Biochemist: Which surface of the target, a galactosyldiacylglycerol synthase from the Terrabacteria group, does this nanobody cover?

The target sequence: MVQLFDAASGASLGSISEEQLQFMLDQLEEEAAGDQDYYVNRATLEYFAEQGADPALLELLRRALGEREEMDLRWSR

The starting nanobody: QVQLQESGGGLVQAGGSLRLSCAASERTFSKLNTGWFRQGPGKEREFAAAISRRGGSTYYADSVKGRFTISRDNDKNTVYLQMNSLKPDDTAVYYCAAGALNIRLLVKRLDLYEYWGQGTQVTVSS

Structural biologist: An acidic loop, a strand bearing an exposed tyrosine, and neighbouring helices. Numbering sequentially along each chain, binder CDR1 meets target Y39 and D72, CDR2 meets E31 and D35, and CDR3 reaches across Q27, E30 and Y47. All structures and binding effects here are predictions, not measurements.

Biochemist: What happens with binder swaps R54→K in CDR2 and L112→V in CDR3?

Structural biologist: Predicted binding is about unchanged, so the starting design stays. K54 still lies against target E31 but lacks arginine's salt bridge to D35, and the shorter V112 leaves Y47. The pose shifts, with binder K31 trading target D72 for E70, which may compensate.

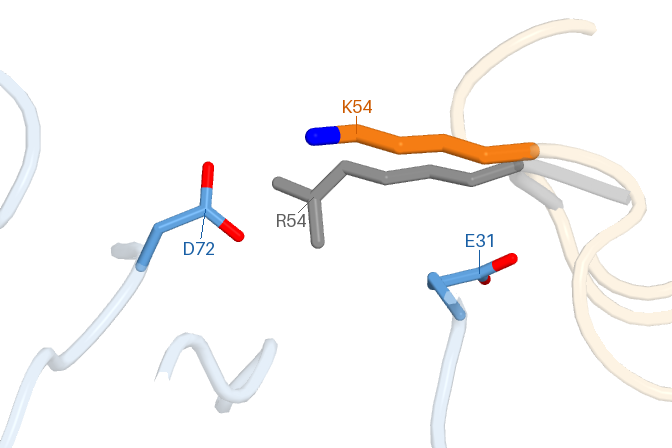
R54→K near target E31 and D72, the old binder laid onto the new pose, with the old side chain gray, the new orange and target residues blue. The close-ups each come from a single predicted structure, whose polar contacts are dashed; the text follows the consensus of the predictions, so the two can differ.

Biochemist: And I103→T with L105→N, in CDR3?

Structural biologist: Computed binding goes down, and the variant cannot be placed reliably. I103 rested on target E30, and L105 on Q27 and Y47. Polar replacements probably cover those surfaces poorly.

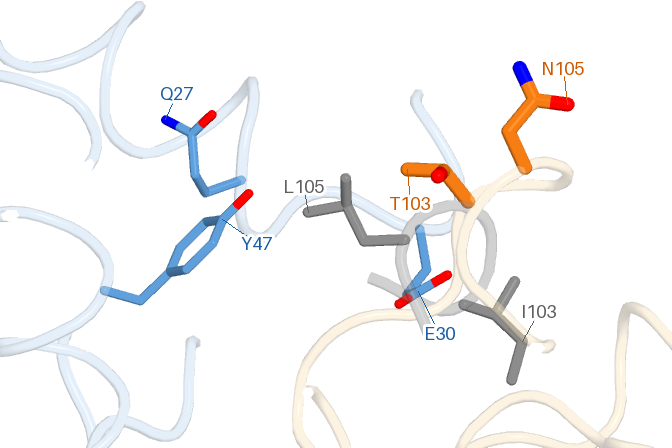
I103→T and L105→N laid onto the earlier pose, near target Q27, E30 and Y47.

Biochemist: What about A100→Y and N102→M in the same loop?

Structural biologist: The predicted effect is negative, again with an uncertain pose. Tyrosine may crowd the spot where A100 met target Y39, and methionine cannot make N102's side-chain hydrogen bonds to the D26 and Q27 backbone.

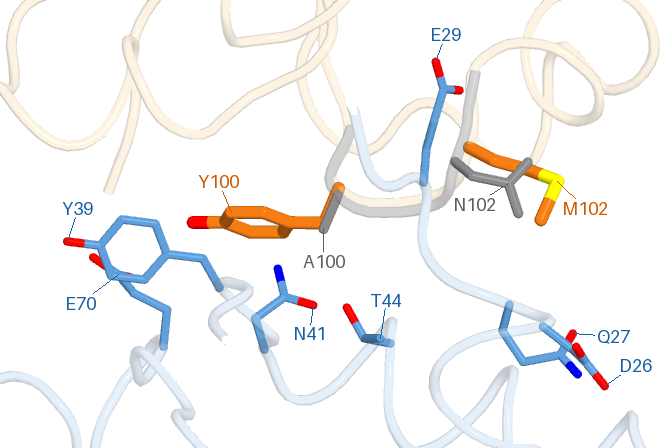
A100→Y and N102→M near target D26, Q27 and Y39.

Biochemist: Suppose CDR3 takes N102→S and E114→S.

Structural biologist: Predicted binding is stronger, making this the best design so far. S102 gives up asparagine's side-chain bonds but keeps the backbone-to-backbone hydrogen bond with target Q27. S114 leaves A43 yet still bonds to N41. Shedding a negative charge near an acidic target may help, though either swap could be responsible.

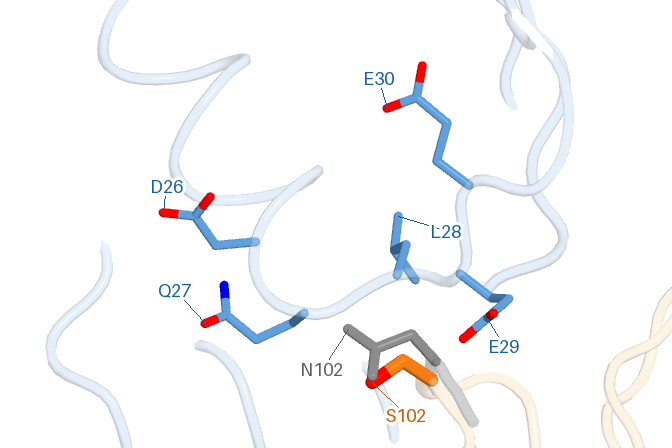
N102→S beside target Q27, L28 and E29.

Biochemist: On that background, S57→I in CDR2 and L105→I in CDR3?

Structural biologist: Computed binding goes up, and both swaps are kept. S57 only grazed the acidic loop, whereas I57 lies against target E30 and E31, plausibly covering their nonpolar stems. I105 retains Q27 and Y47. Elsewhere, binder K31 gains a salt bridge to D37.

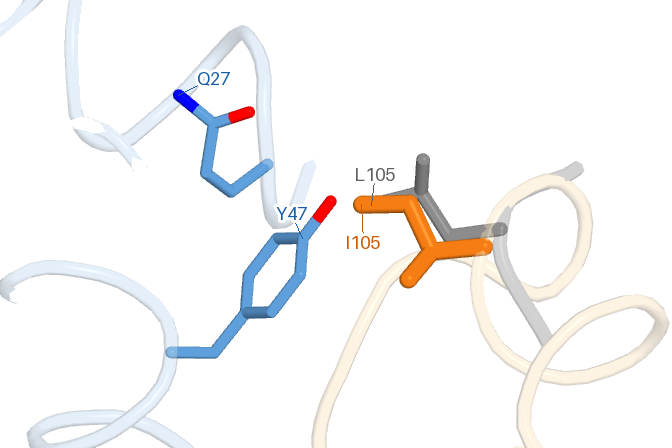
L105→I beside target Q27 and Y47.

Biochemist: How do S102→Y and I103→H fare?

Structural biologist: Predicted binding is much weaker. Both rings merely brush the target, and the backbone hydrogen bonds to Q27 and E30 disappear. This stretch of CDR3 seems too closely fitted for such bulk.

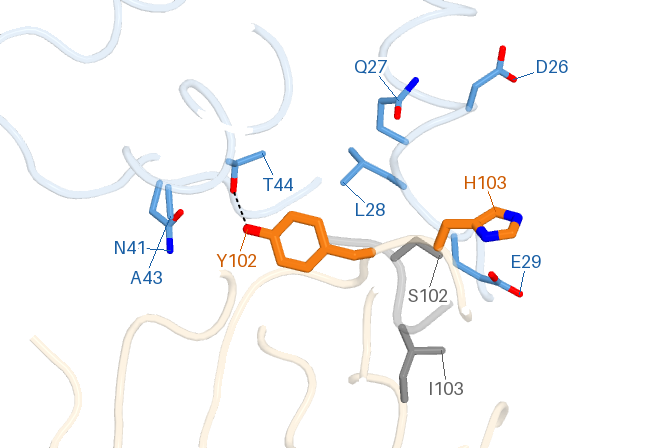
S102→Y and I103→H near target D26, Q27, L28 and E29.

Biochemist: What does R53→M in CDR2 do, with R109→K in CDR3?

Structural biologist: That variant is less likely to bind, by the model. R53 paired with target D35, bonded to the D37 backbone and leaned on Y38; neutral methionine touches E29 instead. K109 loses the salt bridge to E50 despite keeping its charge, so arginine's reach may matter.

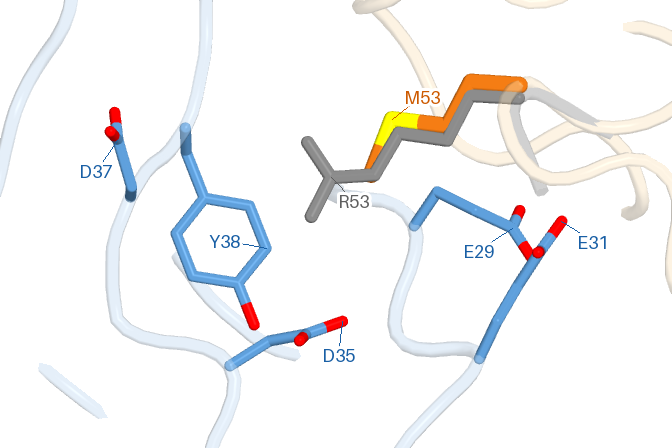
R53→M near target E29, D35, D37 and Y38.

Biochemist: Next, S52→N in CDR2 and A100→I?

Structural biologist: Computed binding goes down. N52 loses serine's hydrogen bond to target E31. I100 adds N41 to its contacts with Y39 and V40, but its backbone no longer bonds to T44. The larger side chains may nudge both loops out of place.

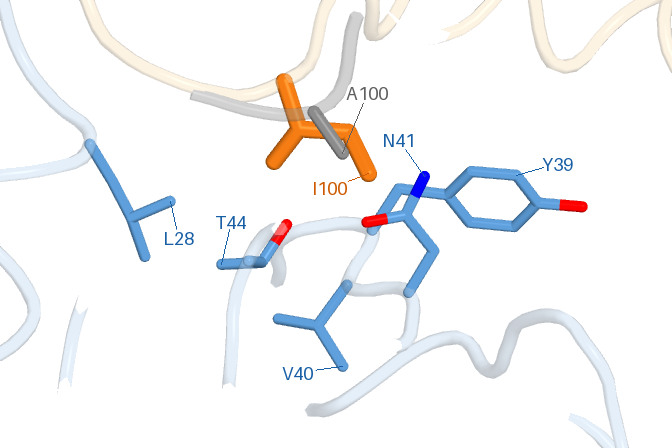
A100→I near target Y39, V40, N41 and T44.

Biochemist: And T28→Y in CDR1 with L101→W in CDR3?

Structural biologist: The predicted effect is strongly negative, and no dependable pose emerges. T28 touched target Y39, while L101 nestled among Q27, T44 and Y47. Tryptophan may overfill that space.

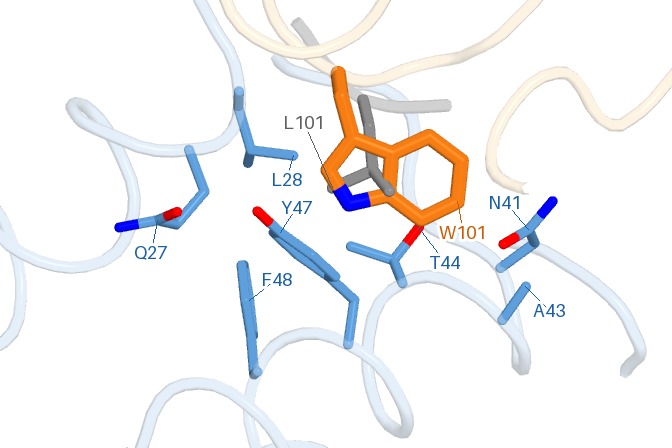
L101→W among target Q27, T44 and Y47.

Biochemist: This round combines R54→Y with CDR3 swaps R104→H, R109→I and Y115→H. The result?

Structural biologist: Computed binding drops sharply. Y54 hydrogen-bonds to target D35 but cannot form a salt bridge. H104 loses the D26 backbone, I109 loses E50, and H115 loses N41. Stripping arginines from a binder facing so much acid is probably costly.

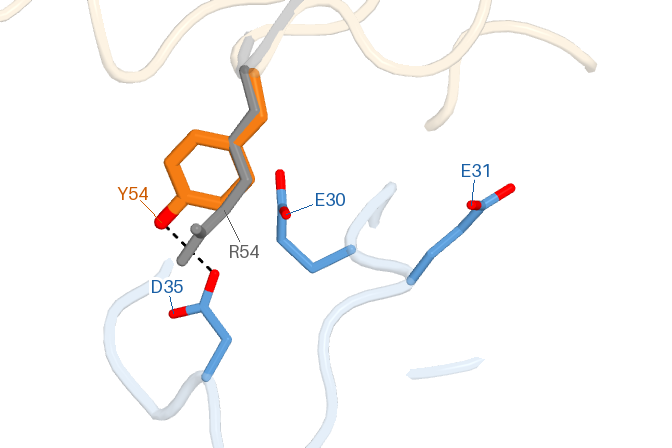
R54→Y near target E30, E31 and D35.

Biochemist: What about S102→N with D111→R, in CDR3?

Structural biologist: Predicted binding is weaker. R111 gains a salt bridge to target E50 where aspartate had no lasting contact, and N102 keeps the Q27 backbone bond. However, serine's hydrogen bond to E30 goes, as does binder K31's pairing with D37. Added positive charge is apparently no guarantee.

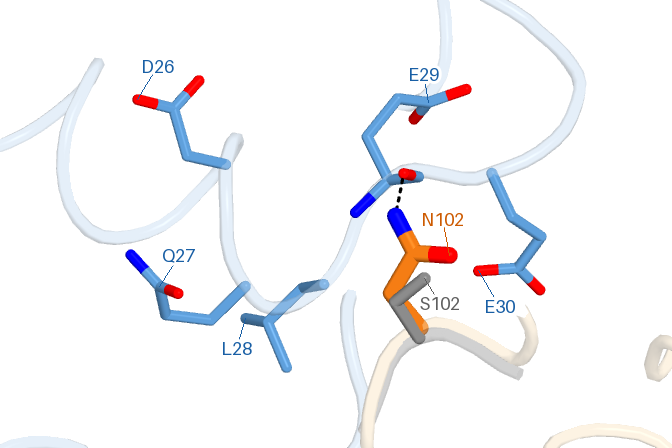
S102→N beside target Q27, L28, E29 and E30.

Biochemist: And A100→P, I103→P, L110→Q and Y113→L, all in CDR3?

Structural biologist: The predicted effect is positive, so this becomes the best design so far. P100 lies against target Y39, V40 and N41, and P103 stays on E30, although both positions lose a backbone hydrogen bond. Positions 110 and 113 make no lasting contact before or after. Binder Y59 gains a hydrogen bond to E30. The prolines may stiffen the loop in a suitable shape, but no swap is isolated.

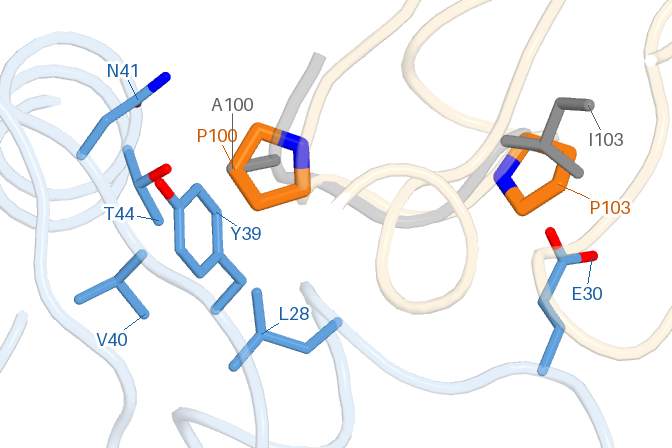
A100→P and I103→P near target E30, Y39, V40 and N41.

Biochemist: From there, L32→Y in CDR1 with S102→G, R104→Q and S114→M?

Structural biologist: The variant is far less likely to bind, by the model. Y32 keeps target Y39 and adds a hydrogen bond to E70. But G102 and Q104 lose hold of E30, Q104 drops arginine's bond to the D26 backbone, and M114 touches N41 without hydrogen bonding. Glycine may also loosen the loop.

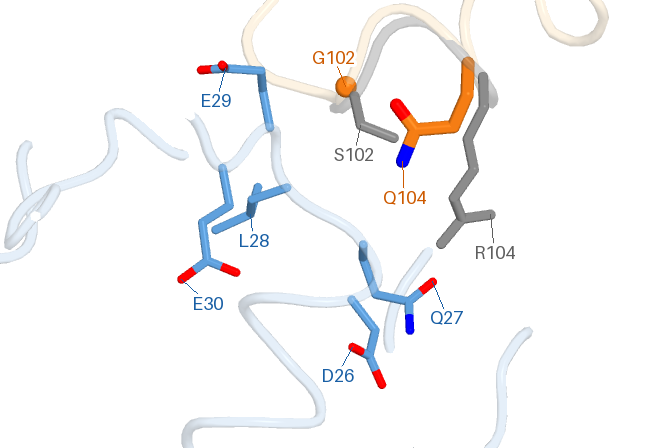
S102→G and R104→Q near target D26, Q27 and E30.

Biochemist: How about K31→G in CDR1 and I57→E?

Structural biologist: Predicted binding is much weaker. Glycine forfeits lysine's salt bridges to target D37 and D72, while E57 replaces packing on E30 and E31 with a negative charge near E29. Both plausibly worsen the electrostatic match.

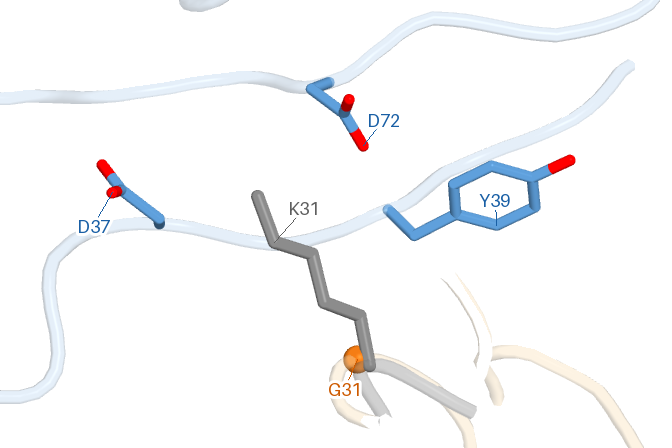
K31→G near target D37, Y39 and D72.

Biochemist: And T28→F with Y59→N, in CDR1 and CDR2?

Structural biologist: Computed binding goes down. F28 touches target Y39 as threonine did, but the shorter N59 loses tyrosine's packing and hydrogen bond with E30, the likelier cost.

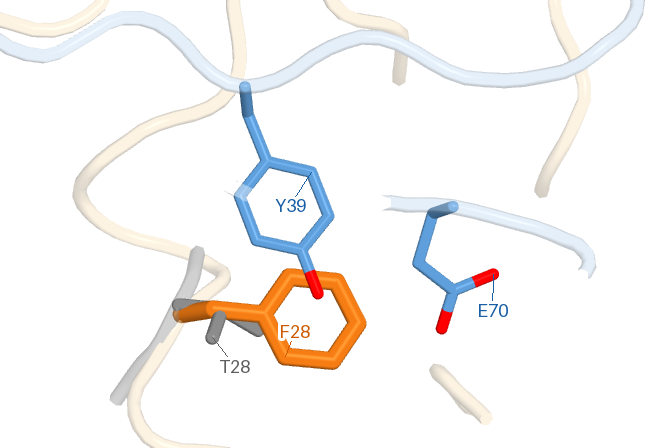
T28→F near target Y39 and E70.

Biochemist: What do L32→F and S114→T give?

Structural biologist: A negative predicted effect. F32 still meets target Y39 and T114 still bonds to N41, so the contacts do not explain it.

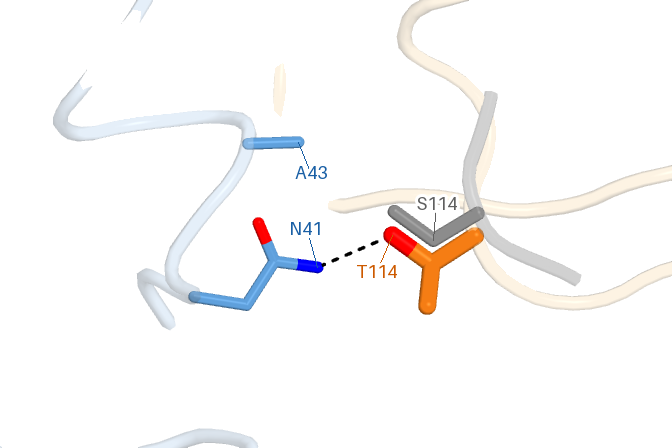
S114→T near target N41 and A43.

Biochemist: Then K31→R, L101→T, S102→H and Y115→L?

Structural biologist: Predicted binding is far weaker, with no trustworthy pose. Arginine preserves the charge facing target D37 and D72, but threonine may underfill L101's niche by Y47, histidine may crowd Q27, and leucine cannot make Y115's hydrogen bond to E70.

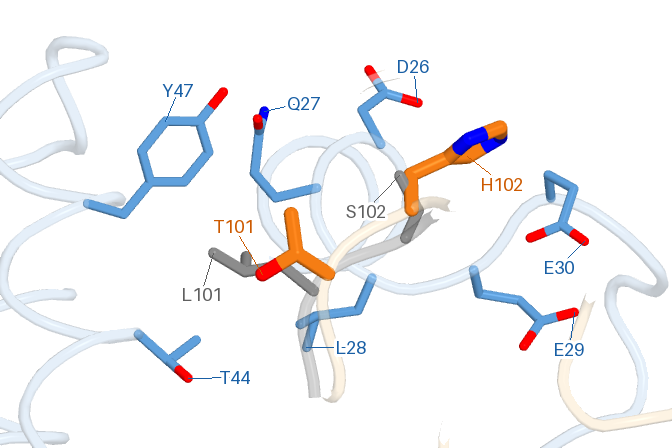
L101→T and S102→H near target Q27, E30, T44 and Y47.

Biochemist: And T34→V in CDR1 with S102→N, L113→A and S114→D?

Structural biologist: Computed binding falls steeply. Positions 34 and 113 stay clear of the target. N102 keeps Q27 but moves from E30 to E29, and binder K31 loses D37. D114 still bonds to N41, yet restores a negative charge the target may disfavor.

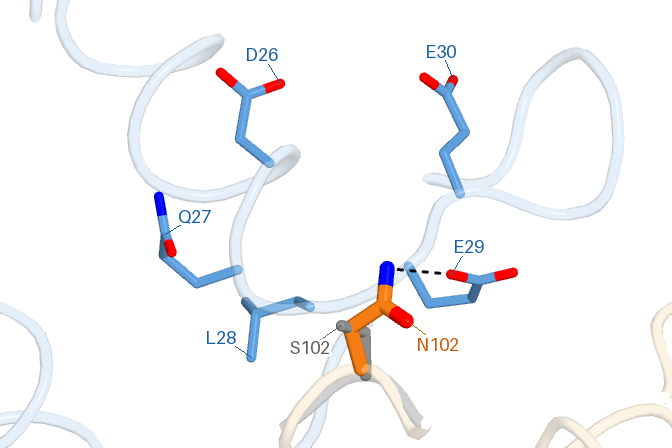
S102→N beside target Q27, E29 and E30.

Biochemist: Which design comes out best?

Structural biologist: The one carrying S57→I, A100→P, N102→S, I103→P, L105→I, L110→Q, Y113→L and E114→S. Its predicted binding is much stronger than the starting design's, and its interface is modelled with confidence.

Its sequence: QVQLQESGGGLVQAGGSLRLSCAASERTFSKLNTGWFRQGPGKEREFAAAISRRGGITYYADSVKGRFTISRDNDKNTVYLQMNSLKPDDTAVYYCAAGPLSPRILVKRQDLLSYWGQGTQVTVSS

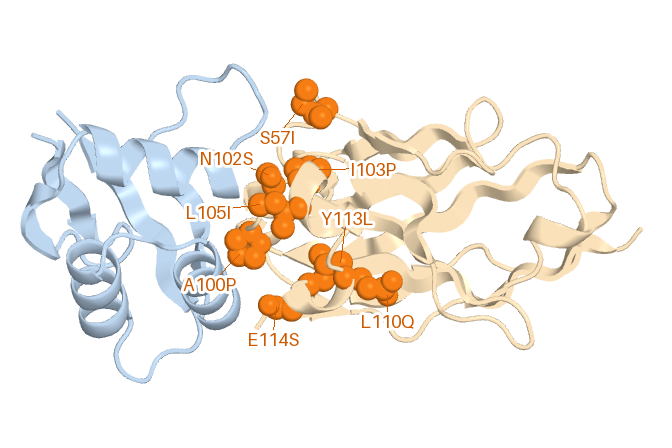
The final complex, target pale blue and binder pale orange, with side chains that differ from the start as orange spheres.

Biochemist: So what does this target want from a binder?

Structural biologist: The predictions favor positive charges that reach its acids: binder K31 for target D37 and D72, R53 and R54 for D35, and R109 for E50. Along the acidic loop, they favor small, polar S52 bonding to E31, nonpolar I57, and Y59 and R104 holding E30.

In CDR3, they favor medium-sized aliphatic L101 and I105 against target Q27 and Y47, compact prolines at 100 and 103, serine at 102 with its backbone bonded to Q27, and serine at 114 facing N41. Binder T28 and L32 cover Y39.

They argue against aromatic bulk at 100 to 103, acids at 57 or 114, and removing the interface arginines. Because swaps always came in groups, each single-position preference remains an inference.